# Side-chain changes in a minibinder modelled against a DUF4265 domain-containing protein

The target was a DUF4265 domain-containing protein from Actinomycetes.

Target sequence: MRLLVATGPSGRPVVEDVPARELGGGRWQLLGSPGLARGAAAGDTLVVAGDGSFTVTGRGGNVAVQVSGPAGTEERLGELTERVKALGGLLDSRGATRDGRHTFSVYTVPAAAGFPAIEEAFQAYTAAVPQGQWTYANVFDDDGRPLNWWAAD

Starting 72-residue minibinder: RDYVDPDSPYETPRERKGLKAVLKVFDAFVAAADAAGKSKVAIVPDPEFAKKYNYRDYEGYDENDPDDFYFR

A model of the two together, with the target as the first chain:
């Protein structure tokens, strides 16, 4: 499924190709968490427009965590991946910038693991890799307010 | 009005620091794709994740697609 990420400096829209299952009627279930597109995670149900913009219509119970850091930190990333597995999550996808100077990854982690345990795992990476950064992809809106989908309905 | 219990350690996410830095890397990625004349990007799925989630329903990533732009 092609999801809108951003508009490039030339005005060209950039879309991300994300694993998804078609449900019909313009609805899709994500199989993987987007690495670049924000606001959704694996297991979510989306309605996707022709330009790749989307609305989440159902939450699948996963937190998506985006991680960036300097190249050459594979051992530290391996330790992070094992911490995430201990929480019931997985490394979803990874890549590097074309110049090879930065890596980035997305992890899919069940929200049921709880935010303190999730944050401890990713903070251990940034403590060991000072130029490393992580952020939630689907927990806060653009104004920094919690989306609250993990709270009781 | 949504309710979030501020005293619950499991209900309140607390980390907000990394967003600007991660988005700066993502902006560079978007700019690189745009400069190459590409409109579609993909990040390589981890093999263990792809196997667990049975990607046979996935029409996605194809490194041989001339319109694809991806990072490894």
């Amino acid at each position: 499924m092609r999801l809108l990420v951003a508009t490039g400096p030339s005005g060209r829209p950039v879309v991300e190709d994300v694993p998804a299952r078609e449900l019909g009627g313009g609805r899709w279930q994500l199989l993987g968490s987007p690495g670049l597109a924000r606001g959704a995670a694996a297991g979510d149900t989306l309605v996707v427009a022709g330009d790749g913009s989307f609305t989440v219509t159902g939450r699948g119970g996963n937190v998506a965590v985006q991680v960036s850091g300097p190249a050459g930190t594979e051992e530290r990333l391996g330790e992070l991946t094992e911490r995430v597995k201990a929480l019931g999550g997985l490394l979803d996808s990874r890549g590097a910038t074309r110049d090879g100077r930065h890596t980035f990854s997305v992890y899919t982690v069940p929200a049921a693991a709880g935010f303190p345990a999730i944050e401890e795992a990713f903070q251990a990476y940034t403590a060991a890799v000072p130029q490393g950064q992580w952020t939630y992809a689907n927990v806060f809106d653009d104004d920094g307010r919690p989306l609250n989908w993990w709270a009781a309905d | 009005r949504d309710y979030v219990d501020p005293d619950s350690p499991y209900e309140t996410p607390r980390e907000r620091k990394g967003l600007k830095a991660v988005l700066k890397v993502f902006d560079a990625f978007v700019a690189a794709a745009d400069a190459a004349g590409k409109s579609k990007v993909a990040i390589v799925p981890d093999p263990e994740f792809a196997k667990k989630y049975n990607y046979r329903d996935y029409e996605g990533y194809d490194e041989n697609d001339p319109d694809d732009f991806y990072f490894r």

All structures and effects described here are computational predictions, and none has been checked by experiment.

## 1. Glu48Asp

Glu48Asp, in the binder's second helix, was predicted to be tolerated, and the starting design remained the template. The glutamate had formed a salt bridge with target Lys85 and rested against target Leu90. Aspartate keeps the charge with a shorter reach, but it could not be placed reliably, so whether either interaction survived was unclear.

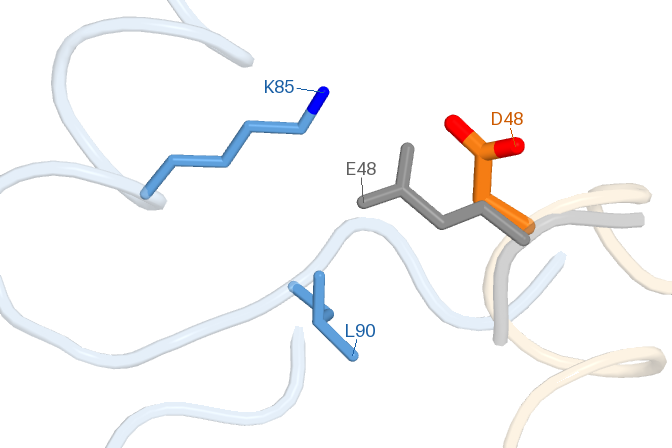
Glu48Asp beside target Lys85 and Leu90, with the old side chain in gray, the new one in orange and target residues in blue. Only one of the repeated predictions is pictured each time, with dashes for its possible hydrogen bonds; the text counts only contacts that most of the models share.

## 2. Ile43Leu

Predicted binding was stronger with the loop change Ile43Leu, and this design became the template. Isoleucine had lain against target Gly35, Leu36, Ser93, Arg94 and Phe104, and leucine kept all of these except Leu36. Since no new partner appeared, the benefit may have come from shape: leucine branches farther from the backbone, which may suit this surface better.

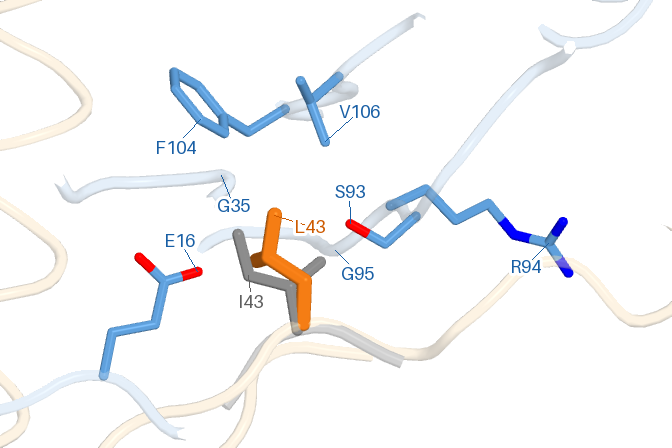
Ile43Leu among target Gly35, Ser93, Arg94 and Phe104.

## 3. Phe29Met

Phe29Met, in the first helix, was predicted to improve binding and was carried forward. Methionine preserved the ring's contacts with target Leu36 and Phe104 and also reached Thr97, suggesting that a flexible nonpolar chain fitted this patch well. Elsewhere, binder Tyr70 gained a backbone hydrogen bond to target Arg98. Binder Leu43 lost contact with target Phe104, as did binder Phe71 with target Gly95 and Ala96.

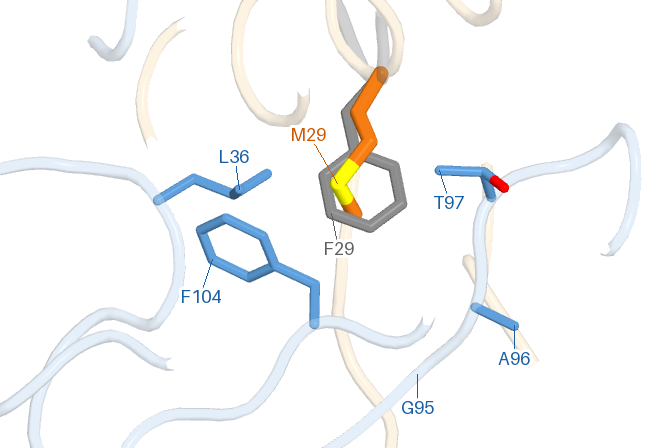
Phe29Met with target Leu36, Thr97 and Phe104.

## 4. Asp2Pro

The Asp2Pro design ranked level with the template and was not adopted. Neither residue made a lasting target contact from the binder's N-terminal loop, which may be why removing a charge and stiffening the backbone mattered little. Binder Pro13 lost its contacts with target Val139 and Phe140 without evident cost.

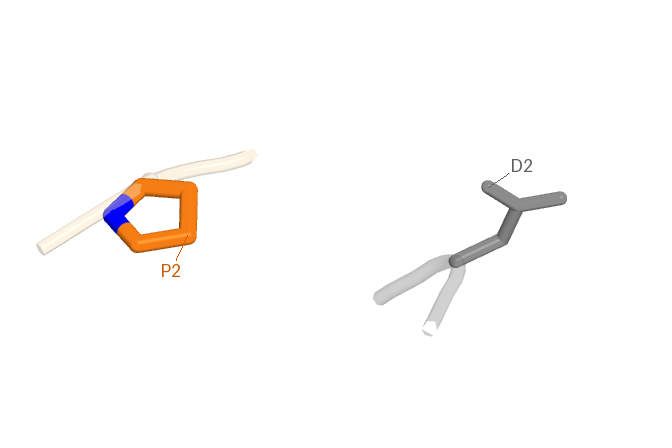
Asp2Pro, with the old binder superimposed on the new pose and no target residue near enough to draw.

## 5. Lys40Arg/Asp68Val

Together, the loop changes Lys40Arg/Asp68Val were predicted to boost binding, and both entered the template. Like the lysine, Arg40 lay against target Arg2 and Val15. It added a salt bridge with target Asp17, although its charge came close to that of Arg2. Binder Asp68 had held a negative charge near the same Asp17, whereas the neutral valine only grazed it.

Better electrostatics around target Asp17 was a plausible explanation, but neither change was tested alone. Binder Asp46 also gained a salt bridge with target Arg94, and binder Pro13 met target Pro146.

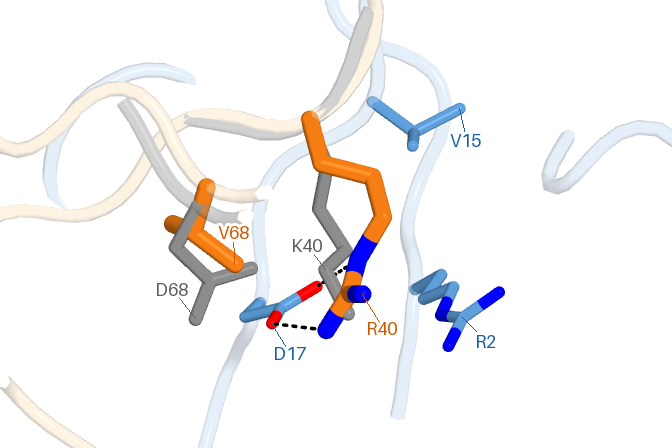
Lys40Arg/Asp68Val near target Arg2, Val15 and Asp17.

## 6. Pro47Lys/Phe49Lys

Pro47Lys/Phe49Lys, in the second helix, left predicted binding essentially unchanged, and the template was retained. Pro47 had only brushed target Arg94, and Lys47 found no consistent partner. Phe49 had covered target Gly32, Leu90, Leu91, Asp92 and Thr108. Lys49 stayed against Leu90 and Asp92, forming a salt bridge with the latter and a hydrogen bond to the backbone of target Leu31. These polar interactions, along with new backbone pairing between binder Glu59 and target Ala20, may have offset the lost aromatic packing.

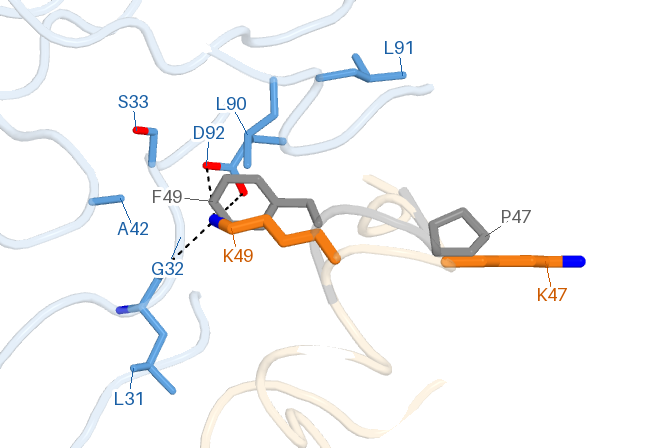
Pro47Lys/Phe49Lys with target Leu31, Gly32, Leu90 and Asp92.

## 7. Asp46Gln

The loop change Asp46Gln was predicted to be tolerated and was not kept. Glutamine gave up the salt bridge with target Arg94 but lay along the target strand from Leu91 to Arg94. The hydrogen bond between its backbone and that of target Asp92 persisted. A negative charge therefore seemed dispensable here, at least when broader packing replaced it.

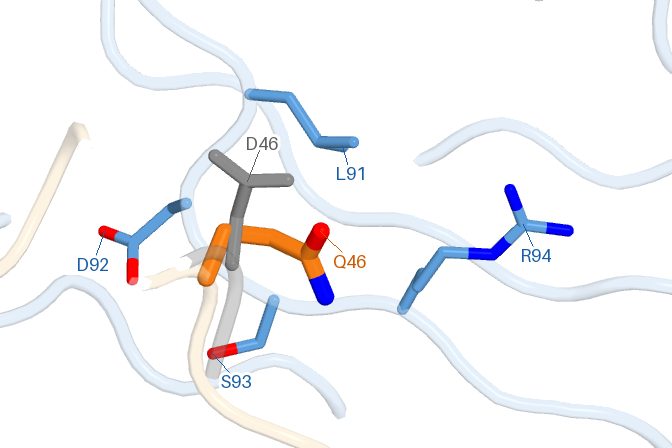
Asp46Gln alongside target Leu91, Asp92, Ser93 and Arg94.

## 8. Tyr58Val

With Tyr58Val the design ranked about the same, so the template stood. This loop tyrosine had leaned on target Val18 and Pro19, while the smaller valine touched target Leu31 instead. Binder Tyr61 took up contact with Pro19, perhaps compensating for the missing ring. Farther away, binder Phe71 reached target Leu36, and binder Asp46 lost its salt bridge with target Arg94.

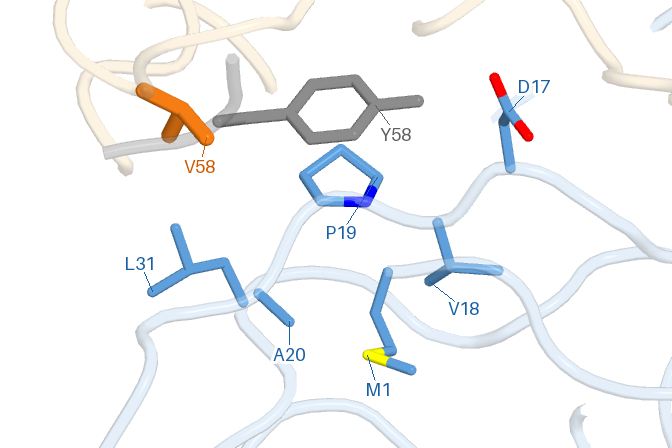
Tyr58Val near target Val18, Pro19 and Leu31.

## 9. Tyr58Val/Phe71Val

The paired loop changes Tyr58Val/Phe71Val were predicted to impair binding and were discarded. This time Val58 had no stable contact to replace those with target Val18 and Pro19. Val71 kept the backbone pairing with target Ala96 and touched Gly95. In the binder's first helix, Met29 and Val30 lost target Leu36 and Ala6, respectively, although Met29 gained target Ala96.

Because Tyr58Val alone had been tolerated, the penalty probably arose from Phe71Val or from removing both rings together.

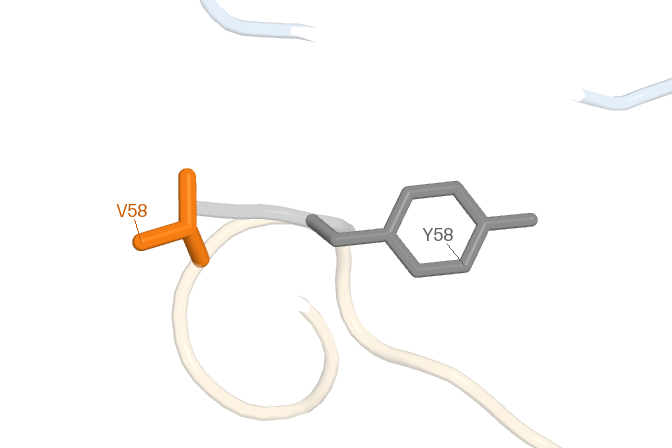
Tyr58Val, with the old binder overlaid on the new pose and no target residue within drawing range.

## 10. Val41Arg/Tyr55Met

Predicted binding was far weaker with Val41Arg/Tyr55Met, and neither loop change was retained. Val41 had sat against target Val14 and Glu16 while its backbone paired with Val15 and Asp17, as in a β-sheet. Tyr55 had rested on target Pro19. Neither replacement could be positioned with confidence. A long, charged arginine may have disturbed the strand pairing, but its effect could not be separated from the loss of the tyrosine.

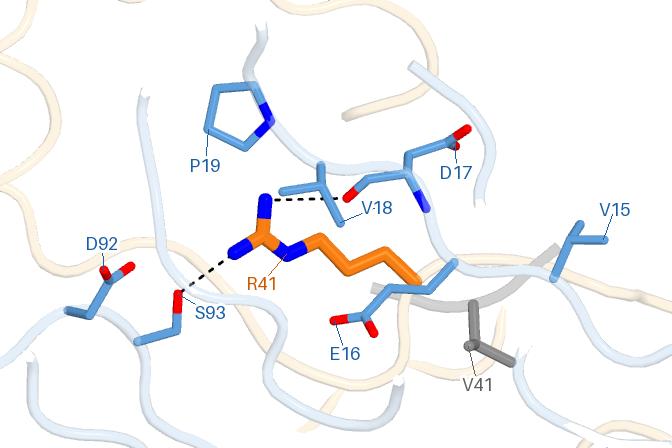
Val41Arg with target Val15, Glu16 and Asp17.

## 11. Asp2Phe/Asp57Met

Asp2Phe/Asp57Met made no appreciable difference to the ranking and was set aside. Binder position 2 again stayed clear of the target. Asp57 had only skimmed target Ala20 and Leu31, and methionine made no persistent contact, so neither nonpolar loop residue found a target surface to cover. Binder Pro9 gained target Phe115 and Trp150, while binder Pro13 lost target Phe115, Val139 and Phe140.

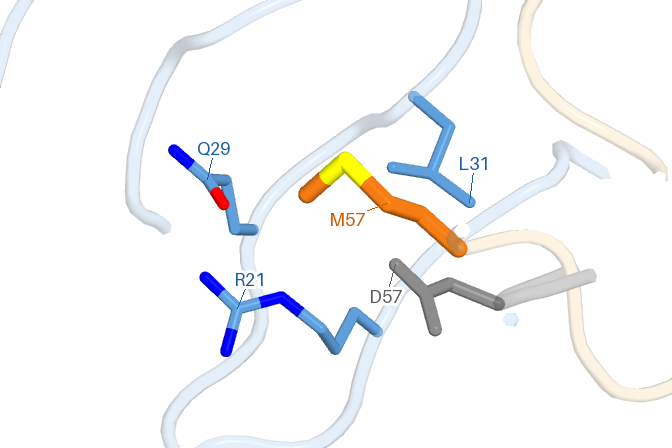
Asp57Met near target Arg21, Gln29 and Leu31, with the old binder superimposed on the new pose.

## 12. Arg16Lys/Val41Ile

Arg16Lys/Val41Ile was predicted to be tolerated, leaving the template as it was. In the first helix, Arg16 had contacted target Phe140 and Gly144 and hydrogen-bonded to the Gly144 backbone; lysine maintained none of this. Ile41 preserved the valine's packing and backbone pairing and extended to target Leu36. Both valine and isoleucine are β-branched and favor an extended backbone, which probably suited this strand edge. A gain at one position could have masked a loss at the other.

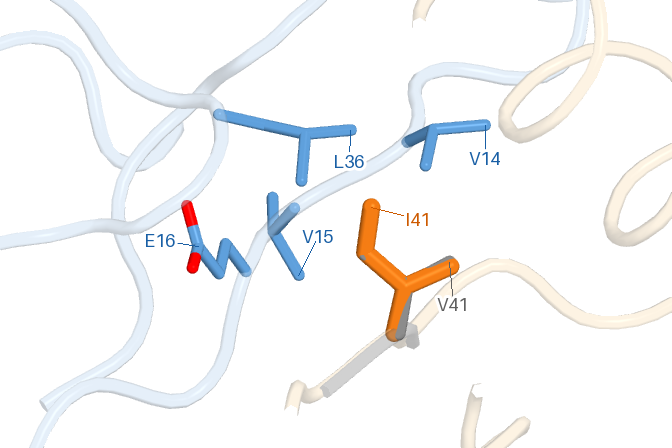
Val41Ile against target Val14, Val15, Glu16 and Leu36.

## 13. Glu11Leu/Phe26Ile

The Glu11Leu/Phe26Ile design ranked higher and became the template. Glu11, in the N-terminal loop, had made only glancing contact with target Phe115 and Trp150, whereas leucine settled against target Phe140 and Gly144. In the first helix, Ile26 kept the phenylalanine's contact with target Leu36 and exchanged target Val5 for Phe104.

The binder's N-terminal segment also engaged differently. Its Tyr3 met target Arg38, its Val4 met target Phe140, and its Asp5 paired with the backbone of target Asp142, while its Pro13 left target Phe115, Val139 and Phe140. Improved nonpolar packing may have accounted for the gain, though neither change could be credited individually.

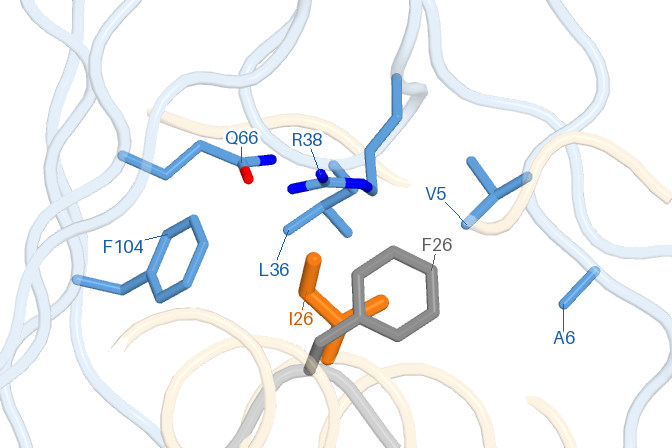
Phe26Ile among target Val5, Leu36, Arg38 and Phe104.

## 14. Tyr10Asn/Arg40Tyr

Predicted binding held steady with the loop changes Tyr10Asn/Arg40Tyr, which were not adopted. Tyr10 had touched and hydrogen-bonded to target Arg145. Asparagine lay against target Gly144 and Arg145 and bonded to the Asp143 backbone instead. Tyr40 remained against target Arg2 and Val15, shedding both the salt bridge with Asp17 and the like-charge approach to Arg2. The lost attraction and relieved repulsion may have roughly cancelled.

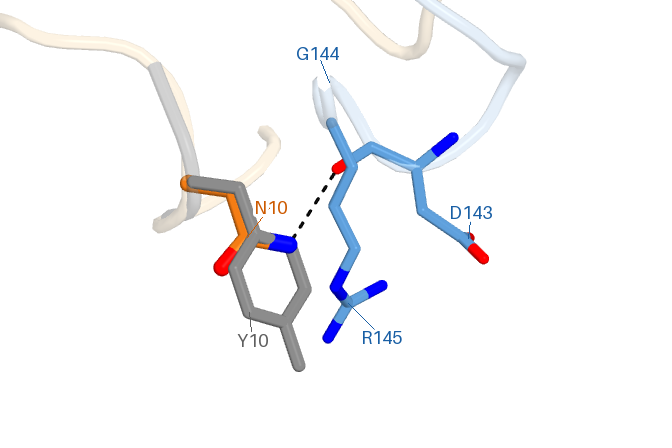
Tyr10Asn beside target Asp143, Gly144 and Arg145.

## 15. Ala31Lys

Ala31Lys, in the first helix, was predicted to be neutral and was not carried forward. Both residues touched target Pro9, and the lysine's charge found no partner, suggesting room for a longer chain but little reward. Binder Leu43 regained target Leu36, while binder Val22 and Leu23 lost target Trp134 and Arg38, respectively.

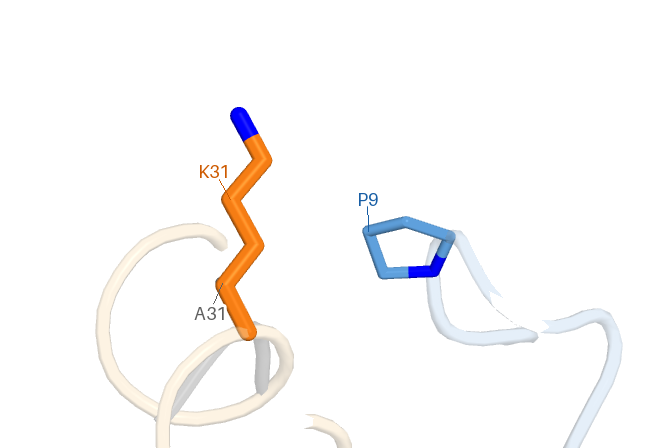
Ala31Lys next to target Pro9.

## 16. Leu11Ile/Asp34Glu

Leu11Ile/Asp34Glu ranked alongside the template and did not replace it. Isoleucine reproduced the loop leucine's contacts with target Phe140 and Gly144. Asp34, in the first helix, had nestled against target Gly8, Pro9 and Ser10, with hydrogen bonds to Ser10 and Arg12 and a salt bridge to Arg12. The longer glutamate lost Pro9 and Arg12 but kept Gly8 and the bonds to the Ser10 side chain and backbone, which may have sufficed.

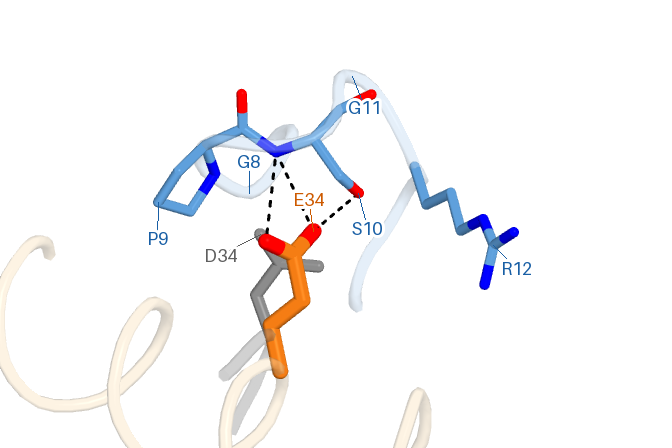
Asp34Glu with target Gly8, Pro9, Ser10 and Arg12.

## 17. Ala31Lys/Lys52Ala

Ala31Lys/Lys52Ala was predicted to be tolerated, and the template was unchanged. Lys31 again touched target Pro9, with the same shifts elsewhere as in design 15. In the second helix, shortening Lys52 to alanine left only a faint contact with target Leu90. Since Ala31Lys alone had been neutral, the packing of Lys52 probably contributed little.

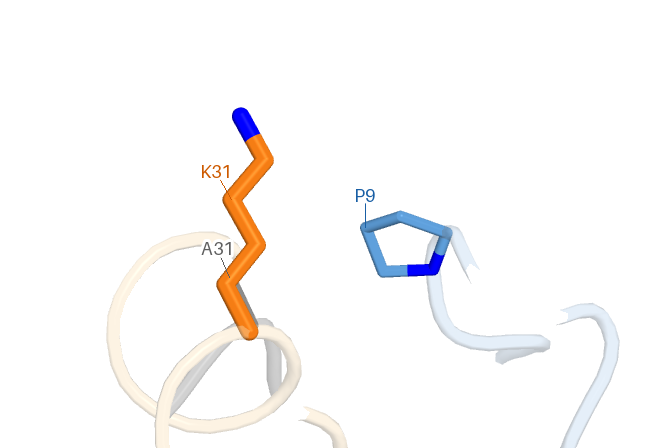
Ala31Lys and the neighboring target Pro9.

## Final design

Design 13 was the best overall. It carried Glu11Leu/Phe26Ile/Phe29Met/Lys40Arg/Ile43Leu/Asp68Val, ranked far higher than the starting design and had a confidently predicted interface.

Final sequence: RDYVDPDSPYLTPRERKGLKAVLKVIDAMVAAADAAGKSRVALVPDPEFAKKYNYRDYEGYDENDPDVFYFR

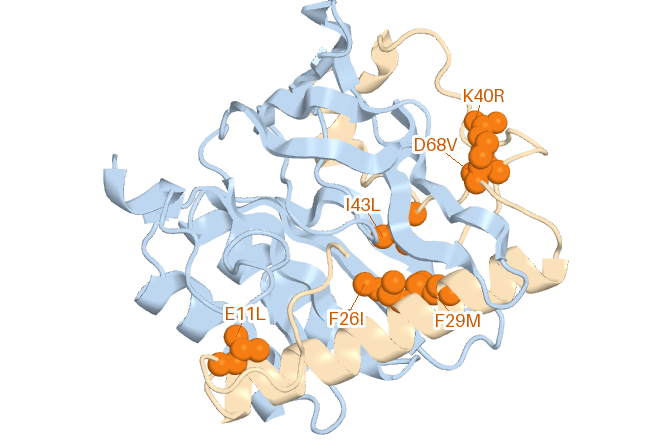
The final complex, with the target in pale blue, the binder in pale orange and side chains that differ from the start as orange spheres.

## What the predictions favored

The predictions favored aliphatic side chains around target Leu36 and Phe104, supplied by binder Ile26, Met29 and Leu43 alongside Val22 and Val25. Leucine or isoleucine at binder position 11 suited target Phe140. Backbone hydrogen bonds framed this packing, joining binder Ser39 and Val41 to target Val15 and Asp17, and binder Val44, Asp46 and Phe71 to target Arg94, Asp92 and Ala96. Position 41 accepted either valine or isoleucine.

Polar requirements were looser. Near target Asp17, the favored combination was arginine or tyrosine at binder position 40 with a neutral residue at 68. Either acidic residue at binder position 34 could hydrogen-bond to target Ser10, and individual salt bridges were often lost without a predicted penalty. Changes at binder positions 2, 31, 47, 52 and 57 offered no evident benefit.

The results argued against an acidic residue facing target Asp17, against removing the rings of binder Tyr58 and Phe71 together, and most strongly against arginine at position 41 combined with loss of Tyr55. Each of these cautions rested on a paired change.